Designing an antibody Fv against an Hpt domain-containing protein from Bacillota

Target (its residues carry no prefix): MNLRDCYMNFDGNYEDALGRLGCEKTVEKFLYKFLEDKSFNLLEVSMRNENYDEALRATHTLKGICQNLSFTQLYESSSLMTGALRGRTWEKAIEIMPQLTNDYCQIISVIEKYKRFKAEQY

Starting design (heavy chain H:, light chain L:, each numbered sequentially): VH: QVQLVESGGGLVKPGGSLRLSCAASGFTLGDYINNWVRQAPGKGLEWVGRISSKSVGGTTDHAAPVKGRFAISRDDSENTLYLQMNSLKTEDTAVYYCTTPLHSGDSDDDEPKVVWGQGTMVTVSS VL: DIQMTQSPSSLSASVGDRVTITCRAGQSEIIAVNWYQQKPGKAPKLLIYADDDLQSGVPSRFSGSGSGTDFTLTISSLQREDFATYYCQQLFGYLSFGGGTKVEIK

The two are predicted to dock like this:
């Protein structure tokens, strides 16, 4: 399993990420940094607490990360969430949350599998 | 032996137009993201815009000060990047560089190789 | 647009000095930062990529670090050939540069 396979599994754009970051080592480094990112957790907590200002800030941060790492699916769902929160359509935001959560969990799961595969080769 | 060479700079009056060229040798431009960066005399580096690789769709982005006035294009058959500059202003006076981050792929030297041209001077003056 | 605020804008130093240059992103997001060296009349040269990875062929006296929105280039023992202007560049979103730091001989 290489980085191209990793991106294919969560339907991301590896060529875009590689071109932006310059090499595979750098793409891998920032995939691992994404495992530690707190934006999704903040979004989840904020939505549960009905703190929609915080939810918007968290989603906007997450959307930016997705654009930069070329996470196509999560970029689209976080873009829809940003639009709903900015437009103050809270019921729409609640409707989007399950898809956004699935997109996020898919990426995390694939990165974790990749990380285990690399560790087993050493 | 990869190389980028800018050309087309010169003196132009405010409101005028100029087209810059950036010829690549030793690699295929369309396989990579290509950037324009400028540097006004005695000032810092300023990103102007980029065009994505062919595989990503050849889409362009421009910096706010030049959006709507500058247009980036690439001719894959000539292996040449262009910057069309319209409605030029005196603050557009700068050395213009093209630059392309290459990557080595999965070889032992997996690190970026950022190729820069030597620049071409654009002077916008009455 | 994420603005990169680089400081200082200039500094004077002697051979052997430890030099520290900082760059701050104007907005709180995950960013990737490159560091460039530029000498007069020359195109910029990449020194550090992805915050802290040293480009091959660059002396080990150069190092990068980053925390949150703050990023640092350090030259542990300045050499005569290190007198130049240094730029940070963020790679996410728009590819903005810091304003530069001119390192001059004292």
């Amino acid at each position: 399993m290489n980085l191209r396979d990793c991106y294919m599994n969560f339907d991301g754009n590896y060529e875009d990420a590689l071109g932006r970051l310059g090499c595979e080592k750098t793409v891998e480094k920032f995939l691992y940094k994404f495992l530690e990112d707190k934006s999704f957790n903040l979004l989840e907590v904020s939505m549960r607490n009905e703190n929609y200002d915080e939810a918007l800030r968290a989603t906007h941060t997450l959307k930016g990360i997705c654009q930069n790492l070329s996470f196509t699916q999560l970029y689209e769902s976080s873009s829809l969430m940003t639009g709903a929160l900015r437009g103050r359509t809270w019921e729409k935001a609640i409707e989007i949350m399950p898809q956004l959560t699935n997109d996020y969990c898919q990426i995390i799961s694939v990165i974790e599998k990749y990380k285990r595969f690399k560790a087993e080769q050493y | 032996q990869v190389q980028l060479v800018e050309s087309g700079g010169g003196l132009v009056k405010p409101g005028g137009s100029l087209r810059l060229s950036c010829a690549a040798s030793g690699f295929t431009l369309g396989d990579y993201i290509n950037n324009w960066v400028r540097q006004a005399p005695g000032k810092g580096l300023e990103w102007v815009g980029r065009i994505s690789s062919k595989s990503v769709g050849g889409t362009t982005d421009h910096a706010a000060p030049v959006k709507g006035r500058f247009a980036i294009s690439r001719d894959d058959s000539e292996n040449t990047l262009y910057l069309q500059m319209n409605s030029l202003k005196t603050e557009d006076t700068a050395v213009y560089y093209c630059t392309t981050p290459l990557h080595s792929g999965d070889s032992d030297d997996d690190e970026p190789k950022v190729v820069w041209g030597q620049g071409t001077m654009v002077t916008v003056s009455s | 647009d994420i603005q990169m605020t680089q400081s200082p804008s200039s500094l004077s130093a002697s051979v052997g000095d430890r030099v520290t240059i900082t760059c701050r992103a104007g907005q709180s997001e995950i960013i990737a930062v490159n560091w460039y060296q530029q000498k007069p009349g020359k195109a910029p040269k990449l020194l550090i990529y992805a915050d802290d990875d040293l480009q091959s062929g660059v002396p080990s006296r150069f190092s990068g670090s980053g925390s949150g929105t703050d990023f640092t280039l350090t030259i542990s023992s300045l050499q005569r050939e290190d007198f130049a202007t240094y730029y940070c560049q963020q790679l996410f979103g728009y590819l903005s540069f810091g304003g530069g730091t001119k390192v001059e001989i004292k």

All structures and changes in binding described here are computed predictions, not measurements.

1. Q: H:D110 in CDR-H3 packs against C23 and E24 and hydrogen-bonds to the backbone of E24 and K25, despite sharing E24's charge. L:Q55 in CDR-L2 has no steady target contact. Is predicted binding lower or higher after H:D110->A and L:Q55->A? A: Much lower. The model finds no reliable pose. Losing the aspartate's contacts may contribute, but this round cannot separate the two replacements.

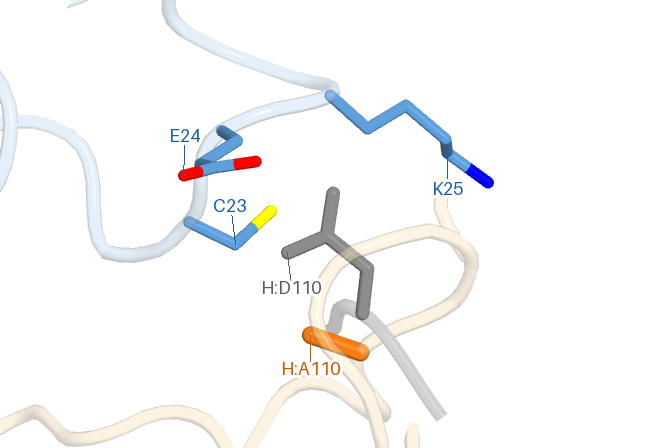
H:D110->A, laid onto the earlier pose beside C23, E24 and K25, with the old side chain gray, the new one orange and target residues blue. These views use one predicted model apiece and draw its polar contacts as dashes; some don't hold up in repeat predictions, and the text doesn't count them.

2. Q: L:F92 in CDR-L3 rests against R20, L21 and N68. If L:F92->L were the only difference from the best design so far, would predicted binding remain the same? A: No, it would drop sharply, leaving no dependable pose. Leucine is also hydrophobic, so its branched shape may be what fits poorly here.

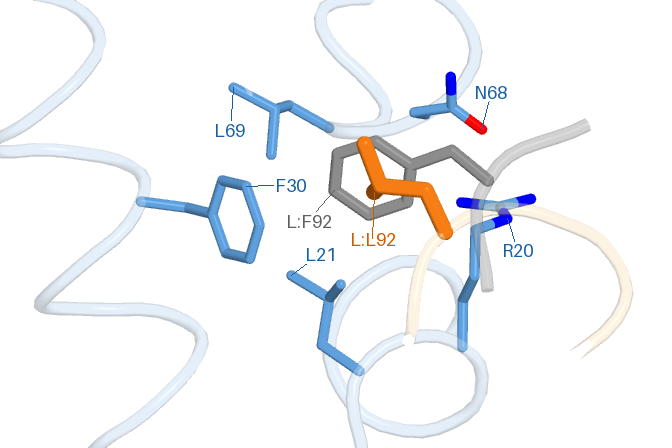
L:F92->L with target residues R20, L21, F30, N68 and L69.

3. Q: H:P101 in CDR-H3 grazes G19, while framework residue L:Y49 packs against K25 and hydrogen-bonds to it. What verdict would you give H:P101->W together with L:Y49->G? A: Unfavourable; predicted binding goes down. The tryptophan only brushes G22, the glycine only brushes K29, and heavy-chain packing on E15, G22 and C23 loosens despite some light-chain gains. Either the missing tyrosine or the bulky tryptophan could be responsible.

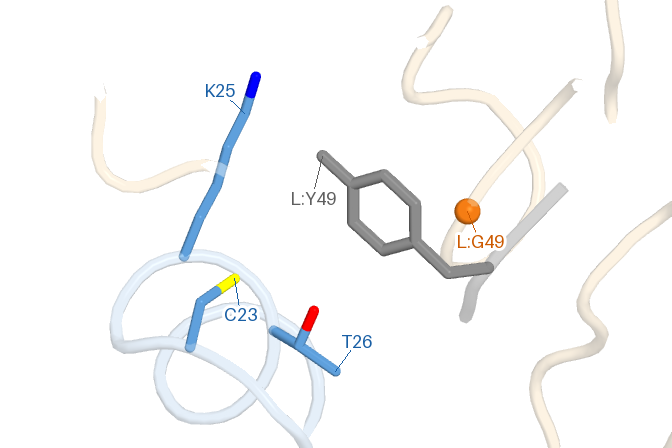
L:Y49->G with target residues C23, K25 and T26.

4. Q: L:A50 in CDR-L2 sits against T26, and its backbone hydrogen-bonds to K29. How does the L:A50->V variant compare with the best design so far in predicted affinity? A: It falls far short, with no convincing placement on the target. The alanine lies close to a target helix, where there is probably no room for a branched side chain.

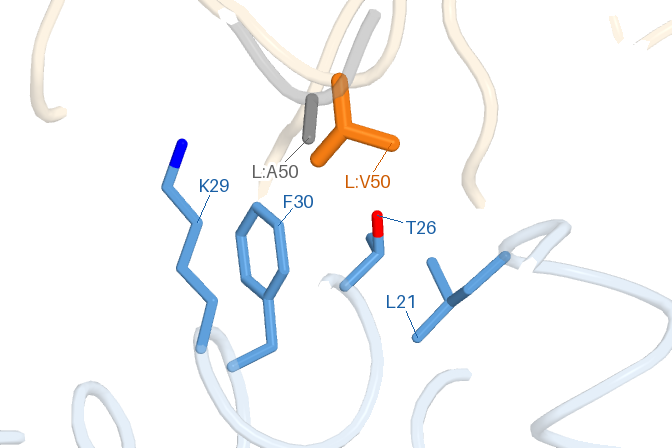
L:A50->V, laid onto the earlier pose beside L21, T26, K29 and F30.

5. Q: L:F92 still contacts R20, L21 and N68. Is predicted binding lower or higher after L:F92->M? A: Neither; it is essentially the same, so phenylalanine stays. Methionine keeps only the packing on N68. An aromatic ring thus seems dispensable, and a flexible, unbranched chain may adapt where leucine cannot.

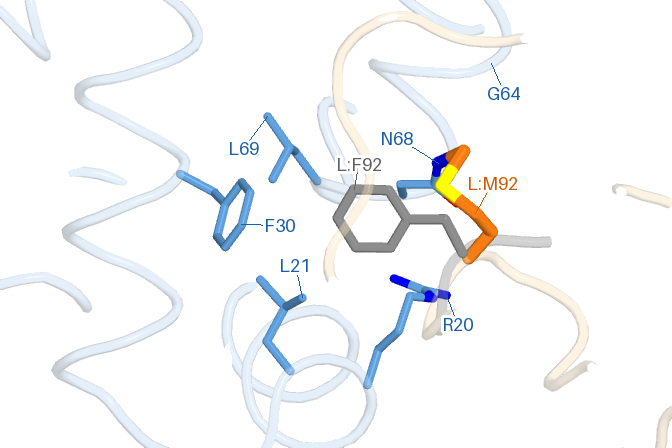
L:F92->M with target residues including R20, L21, F30 and N68.

6. Q: L:I31 in CDR-L1 makes only glancing contact with F30. With L:I31->L as the only difference, would predicted binding remain the same? A: Yes, about the same, and the replacement is not kept. Leucine likewise just skims F30, while L:E29 gains packing on T61. This side chain is probably too peripheral for its branching to matter.

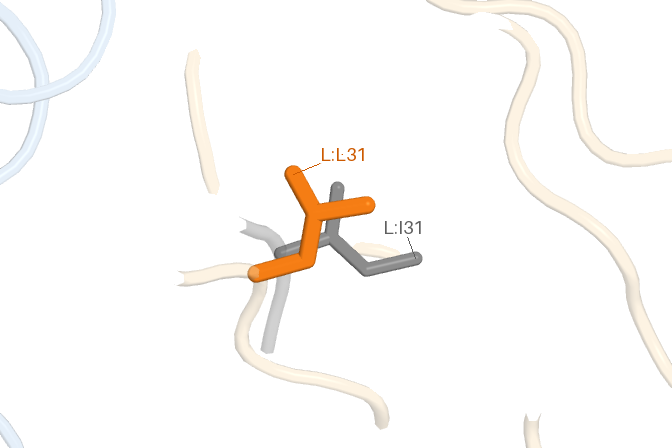
L:I31->L, with no target residue near enough to be drawn.

7. Q: L:L95 in CDR-L3 has no lasting contact with the target. What is the verdict on L:L95->P? A: Favourable; predicted binding goes up, and this becomes the best design so far. Proline makes no steady contact either. However, H:P101 now packs on G22, L:Y49 packs on C23 and the L:I31 backbone hydrogen-bonds to K33, while H:D110 lets go of C23 and E24. Proline restricts the backbone, so it may act indirectly by steadying the loop.

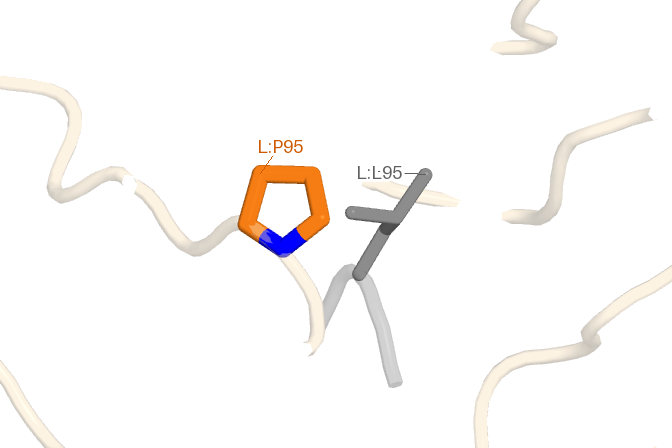
L:L95->P, with no target residue close enough to appear.

8. Q: L:E29 in CDR-L1 lightly touches T61 and I65. How does the L:E29->G variant compare with the best design so far? A: Its predicted affinity is a close match, so glutamate stays. Glycine just reaches T61, and bonds to K29 form elsewhere as contacts with K33 and D37 lapse. The glutamate side chain apparently contributes little.

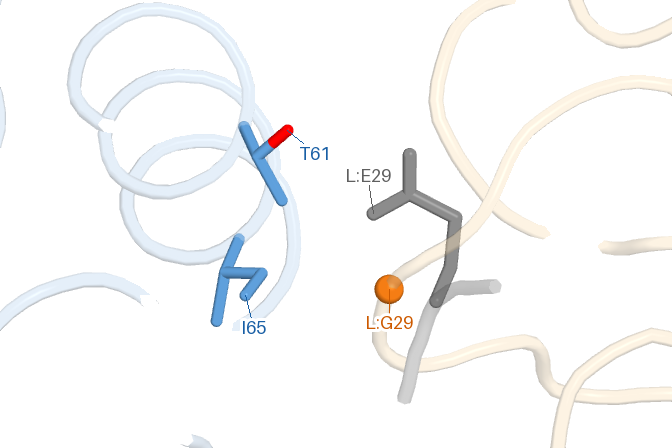
L:E29->G with target residues T61 and I65.

9. Q: H:I33 in CDR-H1 lies against G19. Is predicted binding lower or higher after H:I33->T? A: Higher, and the replacement is carried forward. Threonine packs on G19 too, so the contacts alone do not explain the gain. Glycine leaves the helix backbone exposed, which may suit a smaller partner bearing a hydroxyl group.

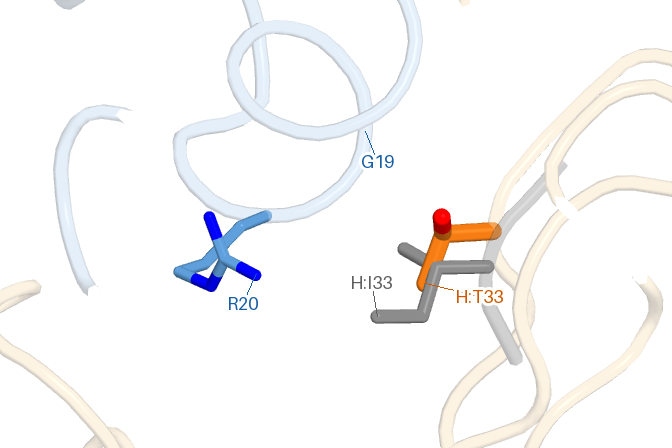
H:I33->T with target residues G19 and R20.

10. Q: L:A32 in CDR-L1 packs against F30. If L:A32->N were the only difference, would predicted binding hold steady? A: No, it would fall steeply. Asparagine still meets F30, but the pose shifts, and packing on G19, G22 and F34 is lost despite new contacts elsewhere. A larger, polar side chain against this aromatic ring probably pushes the binder out of position.

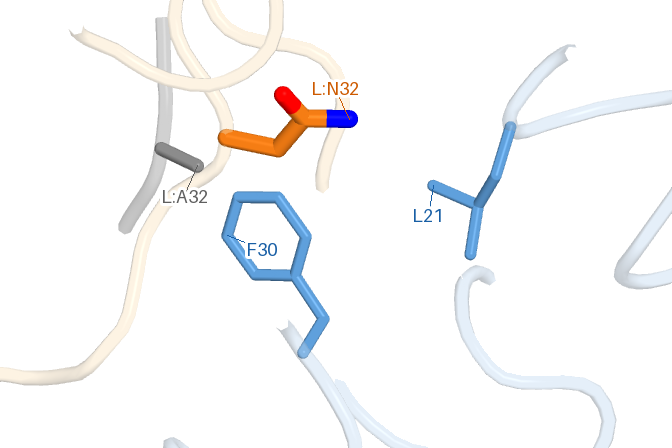
L:A32->N beside L21 and F30, with the old binder laid onto the new pose.

11. Q: L:D51 in CDR-L2 packs on K29 and forms a salt bridge with K33. What verdict would you give L:D51->N? A: Unfavourable; predicted binding declines. Asparagine only grazes F30 and K33, and the L:I31 backbone bond to K33 disappears too, although L:D53 gains a salt bridge with K29. The two side chains are similar in size, so the negative charge is probably what suits this lysine-rich surface.

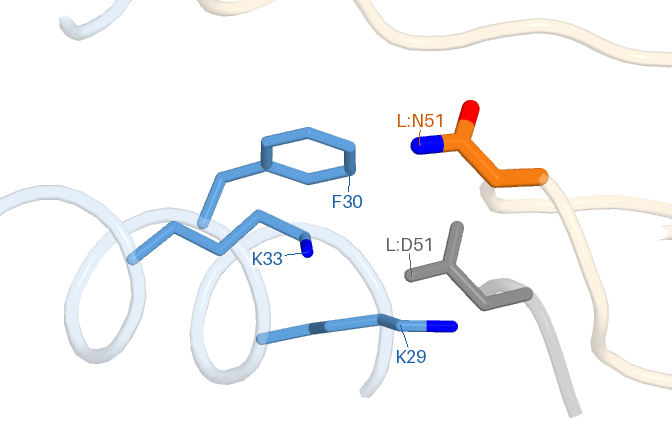
L:D51->N with target residues K29, F30 and K33.

12. Q: L:A50 now nestles against K25, T26 and K29. How does the L:A50->Q variant compare with the best design so far in predicted affinity? A: It trails far behind, and no trustworthy pose emerges. Polar glutamine and hydrophobic valine fare alike, which suggests that size is the constraint.

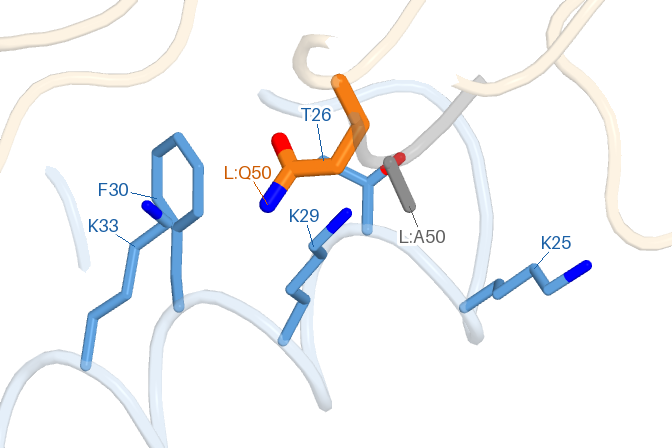
L:A50->Q with target residues K25, T26, K29, F30 and K33.

13. Q: H:R50 in CDR-H2 sits near R20, which is also positively charged. Is predicted binding lower or higher after H:R50->K? A: Much lower. Lysine leaves like charges just as neighbours, while the pose shifts and contacts with G22, K33 and F34 are lost. The local contacts do not explain this, though arginine's flat guanidinium group may help support the surrounding binder loops.

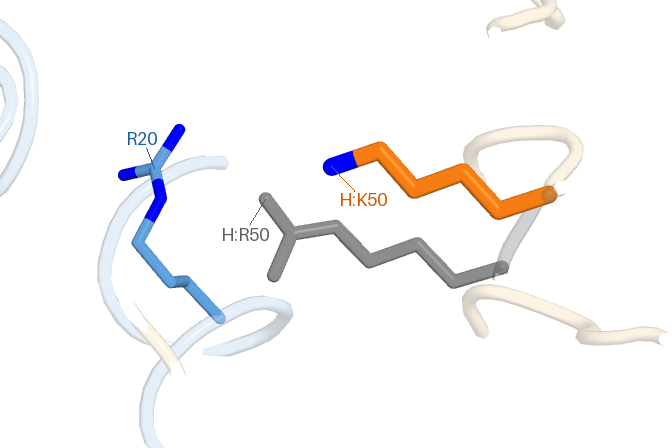
H:R50->K with target residue R20.

14. Q: H:S107 in CDR-H3 has no steady target contact, and L:D53 in CDR-L2 just brushes K25. If H:S107->D and L:D53->N were the only differences, would predicted binding remain the same? A: No, it would increase, and both are kept. The new residues only skim E24 and K25, respectively. However, H:S104 gains side-chain and backbone hydrogen bonds to E24, and the H:G105 backbone bonds to R4. CDR-H3 may be settling more closely onto the target, but neither replacement can be credited alone.

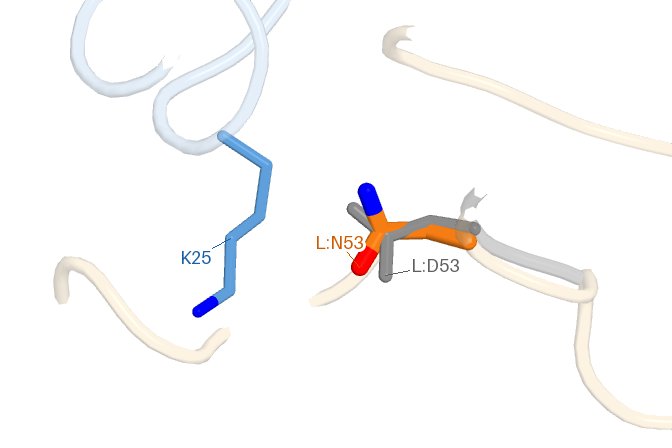
L:D53->N with target residue K25.

15. Q: H:D110 now merely sits near the like-charged E24. What is the verdict on H:D110->M? A: Neutral; predicted binding is flat, and aspartate stays. Methionine packs on L3, E24, K25 and E28, but the loop loses its H:D106 salt bridge and H:G105 hydrogen bond to R4, along with H:D108 packing on N2. Gains and losses seem to cancel, so an acid is apparently not required here in this design.

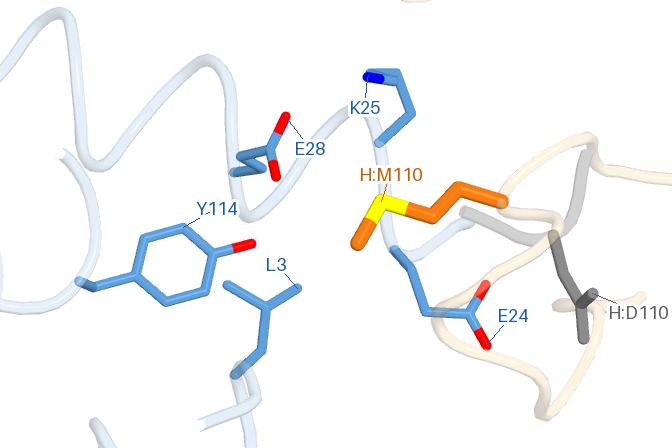
H:D110->M with target residues L3, E24, K25, E28 and Y114.

The best design overall comes from round 14 and carries H:I33->T, H:S107->D, L:D53->N and L:L95->P. It is predicted to bind far better than the start, with a confidently modelled interface.

Its sequence: VH: QVQLVESGGGLVKPGGSLRLSCAASGFTLGDYTNNWVRQAPGKGLEWVGRISSKSVGGTTDHAAPVKGRFAISRDDSENTLYLQMNSLKTEDTAVYYCTTPLHSGDDDDDEPKVVWGQGTMVTVSS VL: DIQMTQSPSSLSASVGDRVTITCRAGQSEIIAVNWYQQKPGKAPKLLIYADDNLQSGVPSRFSGSGSGTDFTLTISSLQREDFATYYCQQLFGYPSFGGGTKVEIK

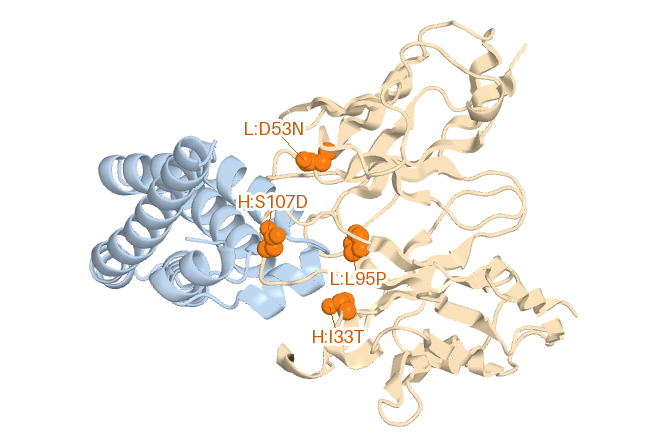
The whole final complex, with the target pale blue, the binder pale orange and side chains that differ from the start as orange spheres.

What does this target want from a binder? The predictions favour nonpolar packing around F30, supplied by L:I30, L:A32, L:L91 and L:F92. Position L:92, which also meets G64, I65 and N68, accepts phenylalanine or methionine. Alanine is preferred in the close approaches at L:32 and L:50. The target's lysines suit acids: L:D51 pairs with K33, L:D52 with K29, and H:D109 with K25 and K118.

On the heavy chain, the predictions favour threonine at H:33, which in the final model hydrogen-bonds to the G19 backbone. The accompanying CDR-H3 is polar, with H:S104 bonding to E24, H:D106 to R4, and H:D108 to Y114 and the L3 backbone. Proline at L:95 appears to help without direct contact, while L:29, L:31 and H:110 tolerate some change.

The predictions argue against enlarging L:A32 or L:A50, placing leucine at L:92, neutralising L:D51 or swapping H:R50 for lysine. They also disfavour the pairs H:D110->A with L:Q55->A and H:P101->W with L:Y49->G, although the individual effects within each pair remain unknown.